A phenylalanine on one strand of the target, a peptidase, lay beneath the first helix of a 93-residue minibinder. Around it ran a broad site of nonpolar patches, charged side chains and loops. Everything described here, structures and outcomes alike, came from computational prediction rather than measurement and may not reflect real binding.

Target sequence: MSTPPLYGNLVPLDREAHKHLRLKTELPTVDRVAGLNSLFLAVVEFAEACKEFPIVFVRVGEAPTDGSKQAVAPLAVMGLRAGSNLFVKDGKWTGNYVPAYLRRYPFAMARLDQDTDTVAVCYDSEWPGFSVTEGQALFGTDGEPTEFLSNARTFLENFEQESERTRHACQALQELDLLQDMRFEATLGNGEKLDVDGFLAVDEKKLAELPDAKVVELHRNGLLSLLEMHRISMGNMNRLAVQQANQA

Starting binder: MSKLFNGYDWDELVNGEDYFKKNFKEVRKLRKEAEEAYKKGDIEKLKEILKEVKDIKDNIPDGDKDEKEKTEEYLLRKLIKYIAKLIKELLKQ

Predicted starting complex, target first:
């Protein structure tokens, strides 16, 4: 069974079957992310996220056979070992910024019919915040979405748009050949050795050697700002490493 | 050597847009077969597929369904309605 991170079982919302469905919004969703060391980050989020999270790039999809660069996606790093998330403590999110991926949970958009553009709002049926007696109603007595569900749909639609912008930005970065494989290694004061591998980061030399016209282009289309926020974010690796050592 | 970040598919990282395609392949297969039969105007094939979908749905236990079985039942009910609509459209021609 393949599910996106955080999700257990997606069920399409149906105004007949789910007429009485409600969501208790006071339950914390952060427990779902406690075991995830990283999470997708849209480029629009970089400005806030770079202050607290290392932002790295990872390869996605299959390696191309035509010599082109493999697609990449950005992740916010939340932990330095598999199963670790340093931003969750005692059931609470400890960061100032909450990634949009986490904020959309427990809803998602999914395609019901691959031969059409029918896309449905779905919910994670394993989320215990859903109820038929308590919380924010998803549908009114007329079977129409409530303001609550409509706002959730709007967030999901915006998330999809920002995800597509992120895909295009990452395509442009790969076409410029500015990213390189990178490794973060540290030996901490407690003797712990960290070896974080499998990500890409900007090649500082290639960035510094860009022609002036290309620098102007990247400034005006916003890609230079994204690269600089990514560079700033890499300082957070050391902060997370210290934090990891201190939790012993 | 084990990497902290392994290769991903975009849909695995970002959304479940292909979730139903990947996790309920039998339902997807039956829907495709119905659409092919509809294109050919083959009402008898559509009726066969409809019966098959109904039989699969009826084999899901009425009680003690897990969440995957509940989702499959929902998708099968929607598919039944869709195939019935396709048959009705062909009968009007």
């Amino acid at each position: 069974m393949s599910t996106p991170p955080l999700y257990g079982n997606l069920v399409p919302l149906d105004r007949e079957a789910h007429k009485h469905l409600r969501l208790k919004t006071e339950l914390p969703t952060v427990d779902r992310v406690a075991g995830l060391n990283s999470l997708f980050l849209a480029v629009v989020e970089f400005a806030e996220a770079c202050k607290e999270f290392p932002i790295v790039f990872v390869r996605v999809g299959e390696a191309p056979t035509d010599g082109s660069k493999q697609a990449v996606a950005p992740l916010a790093v939340m932990g330095l070992r598999a199963g670790s998330n340093l931003f969750v403590k005692d059931g609470k999110w400890t960061g100032n910024y909450v990634p949009a991926y986490l904020r959309r949970y427990p809803f998602a958009m999914a395609r019901l019919d691959q031969d059409t553009d029918t896309v449905a709002v779905c919910y994670d049926s394993e989320w215990p915040g859903f109820s038929v007696t308590e919380g924010q109603a998803l549908f009114g007595t007329d079977g129409e979405p409530t303001e609550f569900l409509s706002n959730a749909r709007t967030f999901l639609e915006n998330f999809e748009q920002e995800s597509e912008r992120t895909r295009h930005a990452c395509q442009a970065l790969q076409e410029l050949d500015l990213l390189q494989d990178m490794r973060f290694e540290a030996t901490l004061g407690n003797g712990e050795k960290l070896d974080v591998d499998g990500f890409l980061a900007v090649d500082e030399k290639k960035l510094a050697e860009l022609p002036d016209a290309k620098v102007v282009e990247l400034h005006r289309n916003g890609l230079l700002s994204l690269l600089e926020m990514h560079r700033i974010s890499m300082g957070n690796m050391n902060r997370l490493a210290v934090q990891q050592a201190n939790q012993a | 050597m084990s990497k902290l970040f392994n290769g991903y598919d975009w849909d695995e990282l970002v959304n479940g847009e292909d979730y139903f395609k990947k996790n309920f392949k039998e339902v997807r297969k039956l829907r495709k077969e119905a659409e092919e039969a509809y294109k050919k105007g083959d009402i008898e094939k559509l009726k066969e597929i409809l019966k098959e979908v109904k039989d699969i749905k009826d084999n899901i236990p009425d009680g003690d369904k897990d969440e995957k079985e509940k989702t499959e039942e929902y998708l099968l009910r929607k598919l039944i309605k869709y195939i019935a609509k396709l048959i009705k459209e062909l009968l009007k021609q």

In the starting model, binder W10 and V14 rested on that phenylalanine, target F40, while binder F5 sat among target V56, V58, L75, V77 and F199. Binder helices 2 and 5 met the target's N-terminal stretch, and helix 3 faced target D113 and D115.

In silico, E67H+Y74M raised affinity greatly over the starting design. Both positions lay in helix 5. Histidine kept the glutamate's hydrogen bonds to target N9 and S125, added packing on S125, and removed a negative charge beside target E126. Methionine stayed on target P12 but traded D14 for A17 and H18. Binder K78 gave up its salt bridge to target D14 for contact with P12 and L112, and binder T71 gained a hydrogen bond to the backbone of target L10. Less repulsion and a more flexible nonpolar fit may both have helped. The pair was carried forward.

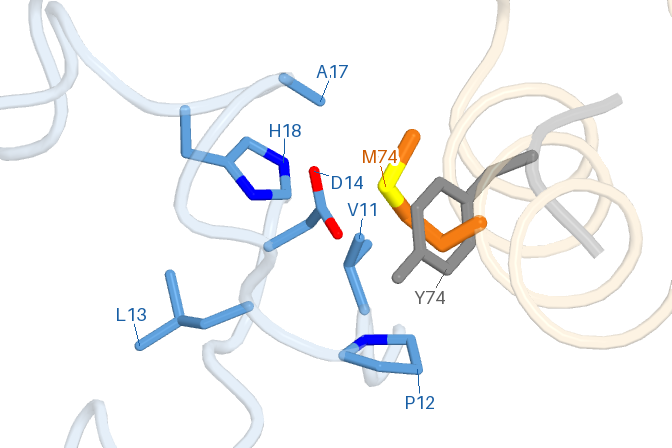
Y74M beside target P12, D14, A17 and H18, with the old side chain gray, the new one orange and target residues blue. Here and below, any dashes link polar atoms that lie close in one sampled model; only those that persist from model to model count as bonds in the text.

Variant H67L+M74Y had far lower predicted affinity than the best design so far. It could not be placed reliably on the target. Leucine could not make the histidine's side-chain hydrogen bond to target S125, and tyrosine undid the methionine that reached target A17 and H18. Since the starting design had docked with Y74, suspicion fell on position 67, though it was not changed alone.

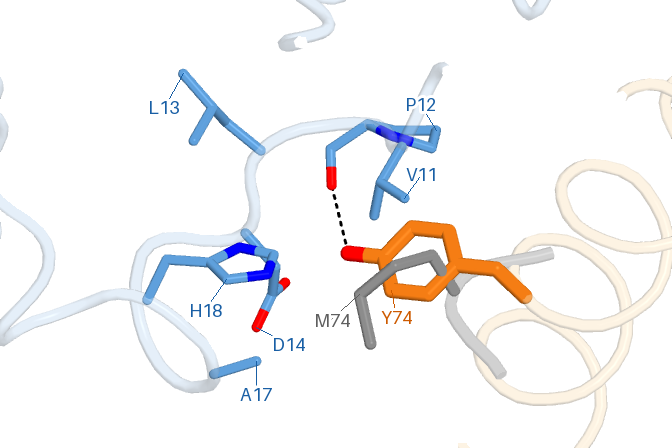
M74Y near target P12, D14, A17 and H18.

E17T was predicted to weaken binding sharply. The glutamate, in the loop after helix 1, had lain against target R111 and formed a salt bridge with it, whereas threonine only grazed that arginine. A short, neutral side chain probably lacked both the reach and the charge to find a partner here. Binder K78 also slipped off target P12.

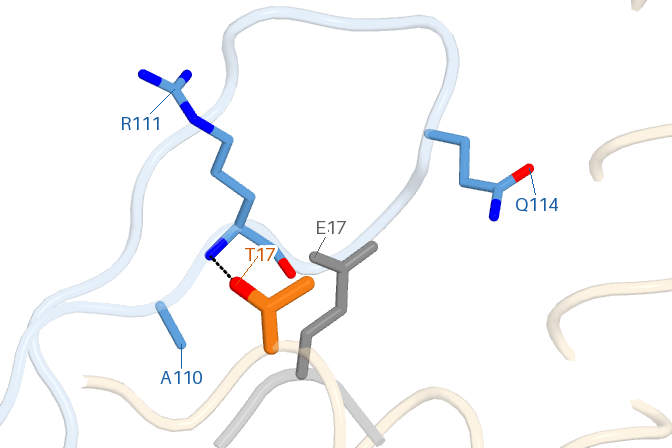
E17T next to target A110, R111 and Q114.

The Y19S+N23T mutant was expected to bind far less avidly than the best design so far. The model found no dependable arrangement for the complex. In helix 2, Y19 had covered target T3 and L10 and hydrogen-bonded to N9, while N23 only brushed target M1. Losing the large ring seemed the likelier cause, but the changes were not separated.

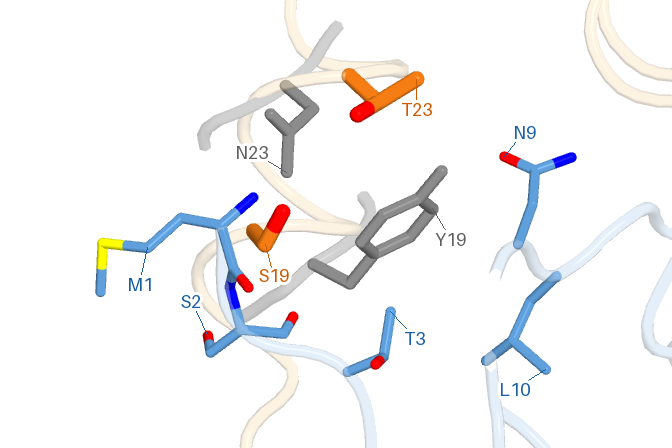
Y19S+N23T laid onto the earlier design's pose, near target M1, S2, T3, N9 and L10.

After W10F+T71Q, computed binding was much reduced. No trustworthy pose emerged. The tryptophan in helix 1 had spanned target F40, V60, A73, T166 and R167, a surface that a smaller ring might cover less well. T71 in helix 5 had hydrogen-bonded to target N9 and the L10 backbone, and a longer glutamine might have overshot them. Either change could have been responsible.

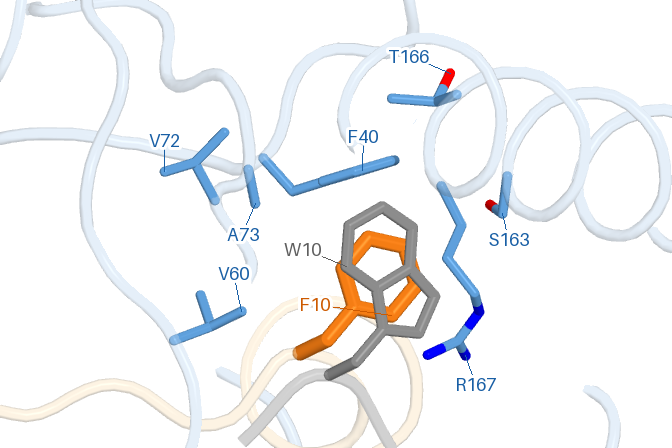
W10F among target F40, V60, A73, T166 and R167.

In silico, M1A+G16W lowered affinity steeply. The binder's position became uncertain, although both original loop residues had been marginal: binder M1 skimmed target D195, and G16 skimmed target P4. Those contacts did not explain the result. Possibly the loop needed glycine's backbone freedom or had no room for tryptophan.

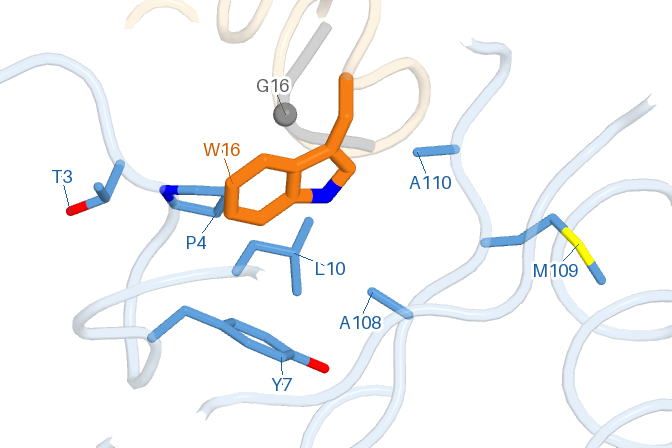
G16W near target T3, P4, L10 and M109.

Variant F20I+K21R fell far below the best design so far in predicted affinity. Its docking was unreliable. F20 in helix 2 had filled a largely nonpolar patch of target L10, P12, A110, L112 and C122, and K21 had leaned on target Q114. Arginine preserved the charge, so replacing the flat ring with a smaller, branched isoleucine looked the more damaging change, though this remained an inference.

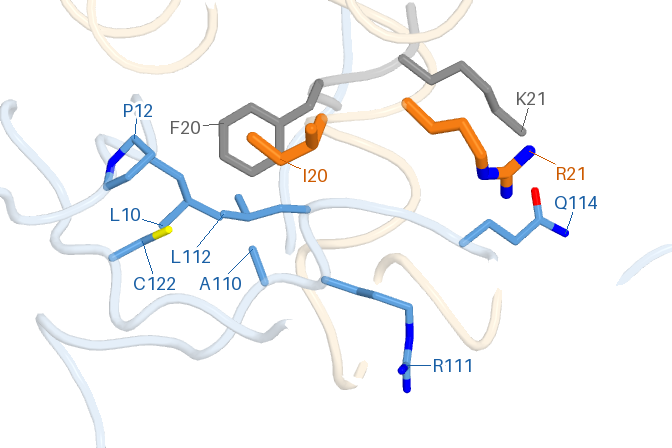
F20I+K21R by target L10, P12, A110, L112, Q114 and C122.

E35K improved modelled binding. The glutamate in helix 3 had made no lasting contact and, in the starting model, had sat near the like charges of target D113 and D115. Lysine formed salt bridges with both, so the reversal plausibly turned repulsion into attraction. Binder E17 and D18 also gained hydrogen bonds to target Q114, while binder W10 lost touch with target T166 and binder E12 with target S2. E35K joined the best design so far.

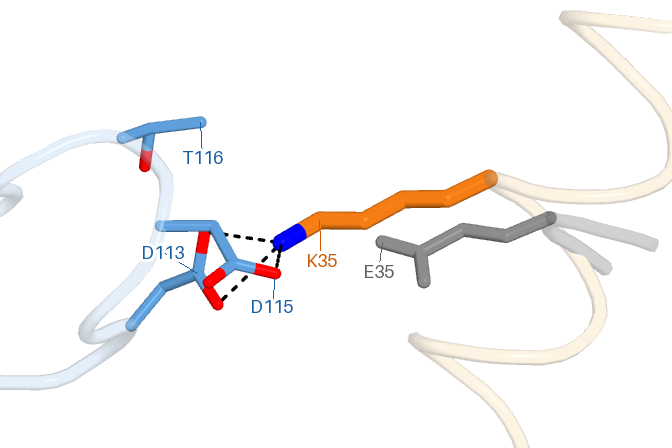
E35K facing target D113, D115 and T116.

The L13I+F24L mutant was predicted to bind much less avidly than the best design so far. It yielded no credible complex. Binder L13 in helix 1 had rested on target L75, with its backbone hydrogen-bonded to target Y101, while F24 in a loop had no persistent target contact. Isoleucine branches closer to the backbone and may have fitted poorly, or F24 may have supported the binder's own fold.

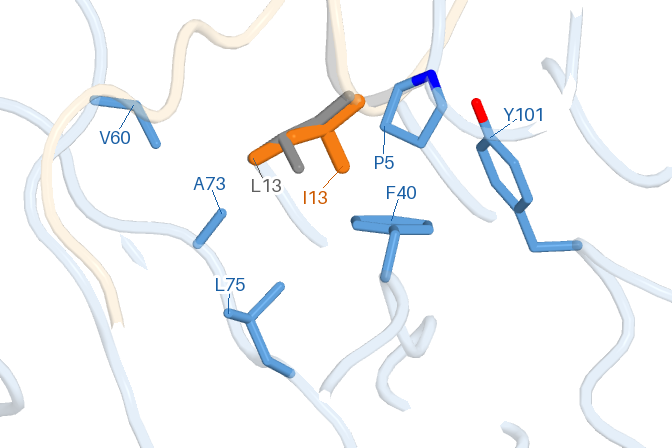
L13I near target F40, V60, L75 and Y101.

Predicted binding after W10Y+Y19F was reduced. Tyrosine at 10 kept the tryptophan's contacts with target F40, V60, A73 and R167 and added a hydrogen bond to the S163 backbone. Phenylalanine at 19 stayed on target T3 and L10, but the hydrogen bonds to N9 and the L10 backbone disappeared. Binder D11 gained a salt bridge to target R167, while the bonds to target Q114 were lost. Keeping both rings aromatic preserved a pose, and the missing hydroxyl at 19 may have outweighed the gains, though neither change was isolated.

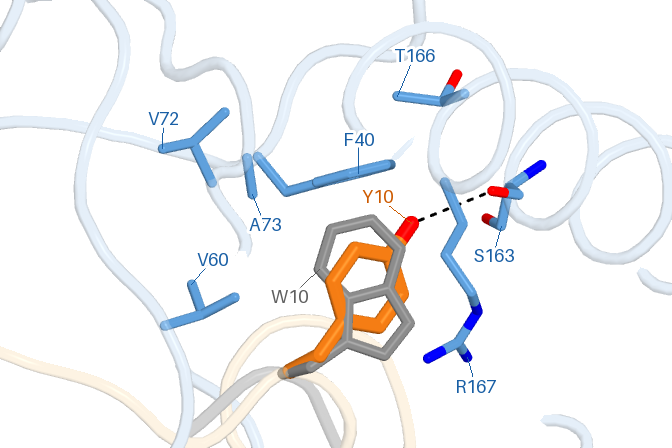
W10Y among target F40, V60, A73, S163 and R167.

In silico, N23W cut affinity drastically. The model could no longer settle where the binder sat. The asparagine in helix 2 had hydrogen-bonded to the backbone of target S2. Tryptophan probably forfeited that bond and crowded the target's N-terminus.

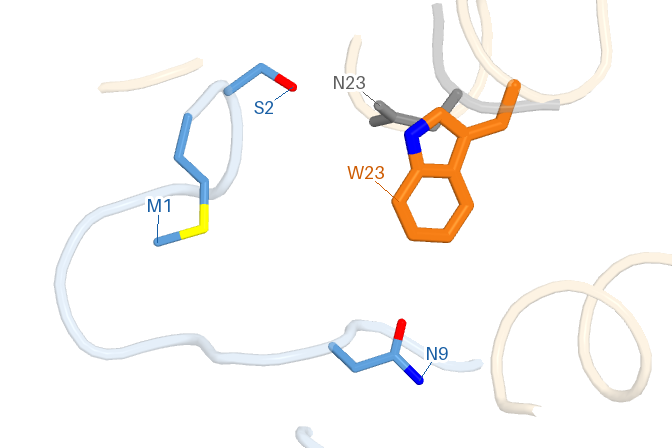
N23W beside target M1, S2 and N9.

Variant K68V+M74P had much lower computed affinity than the best design so far. No convincing pose was obtained. K68 had only glanced off target N9, but M74 had lain across target V11, P12, D14, A17 and H18. Proline lacks that reach and has no backbone NH to sustain a helix, and valine also favors helices less than lysine, so helix 5 may have been distorted.

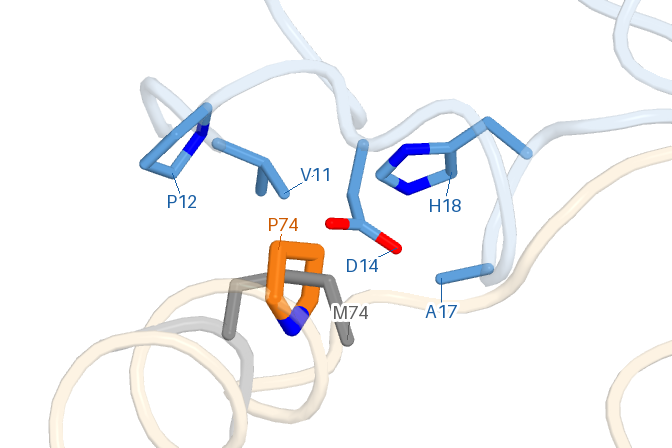
M74P against target V11, P12, D14, A17 and H18.

E17R+K78D strengthened predicted binding. Arginine at 17 gave up the salt bridge to target R111 and sat near its like charge, but paired with the R111 backbone and reached target E160 for a new salt bridge. Set beside E17T, this suggested that the position suited a long charged side chain with a partner on either side. In helix 5, aspartate at 78 lost the lysine's packing on target P12 and scarcely met L112. The new salt bridge was the more visible benefit, but credit could not be divided. Both changes were kept.

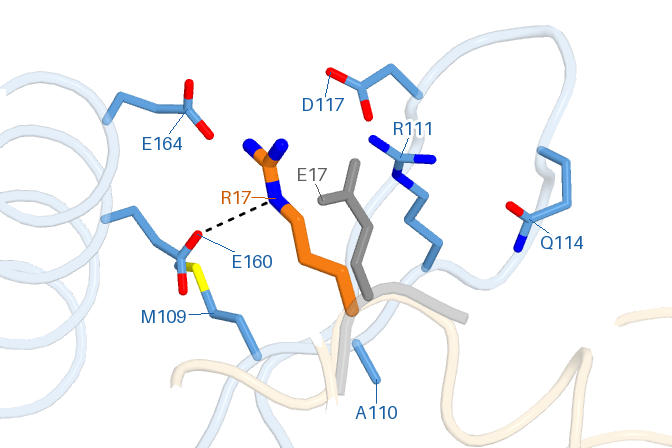
E17R among target R111, Q114, D117, E160 and E164.

The L13M mutant was expected to bind less avidly than the best design so far. Methionine kept the leucine's contact with target L75, added F40 and regained a backbone hydrogen bond to target Y101. The contacts therefore did not account for the decline, though ordering a more flexible side chain may have carried a cost.

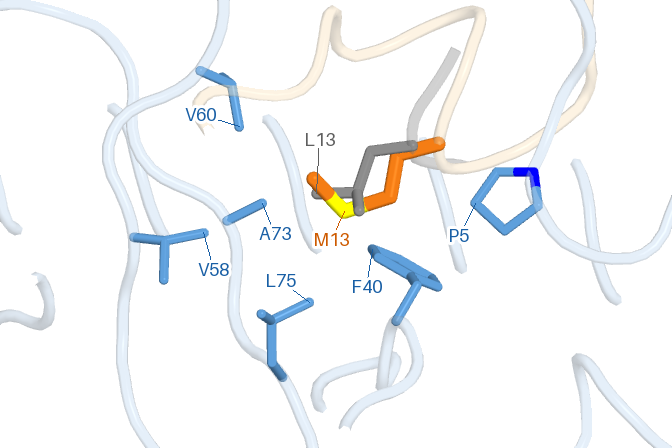
L13M near target F40, V58, V60 and L75.

The best design overall carried E17R+E35K+E67H+Y74M+K78D. It had a confidently modelled interface and was predicted to bind far better than the start.

Final binder: MSKLFNGYDWDELVNGRDYFKKNFKEVRKLRKEAKEAYKKGDIEKLKEILKEVKDIKDNIPDGDKDHKEKTEEMLLRDLIKYIAKLIKELLKQ

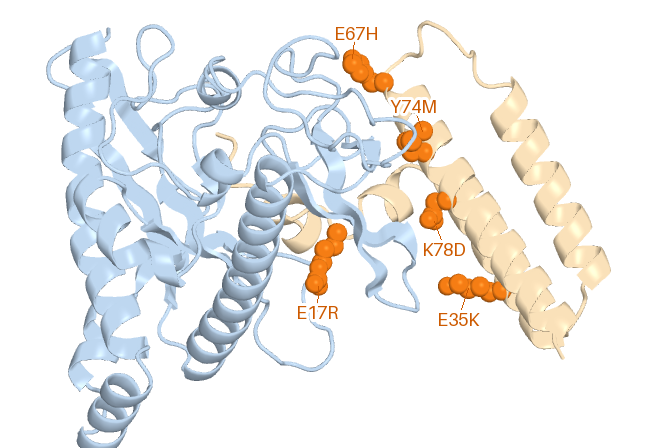
The whole final complex, with the target pale blue, the binder pale orange and side chains that differ from the start as orange spheres.

For this target, the predictions favored large aromatic side chains on the nonpolar patches: binder W10 over target F40, Y19 with its hydroxyl by target N9 and L10, and F20 against target P12 and L112. Binder F5, never varied, filled the patch around target V56 and F199. Leucine was preferred at binder position 13, and methionine at 74 accompanied a large gain. Along the target's N-terminal stretch, the better models kept hydrogen-bonding residues at binder 23, 67 and 71. Positive charge suited the acidic spots, with binder K35 facing target D113 and D115 and binder R17 reaching target E160. The predictions argued against an acid at 35, a short neutral residue at 17 and bulk at 23. On evidence from paired changes only, they also discouraged shrinking the aromatic anchors, replacing binder G16 with tryptophan and putting proline in helix 5.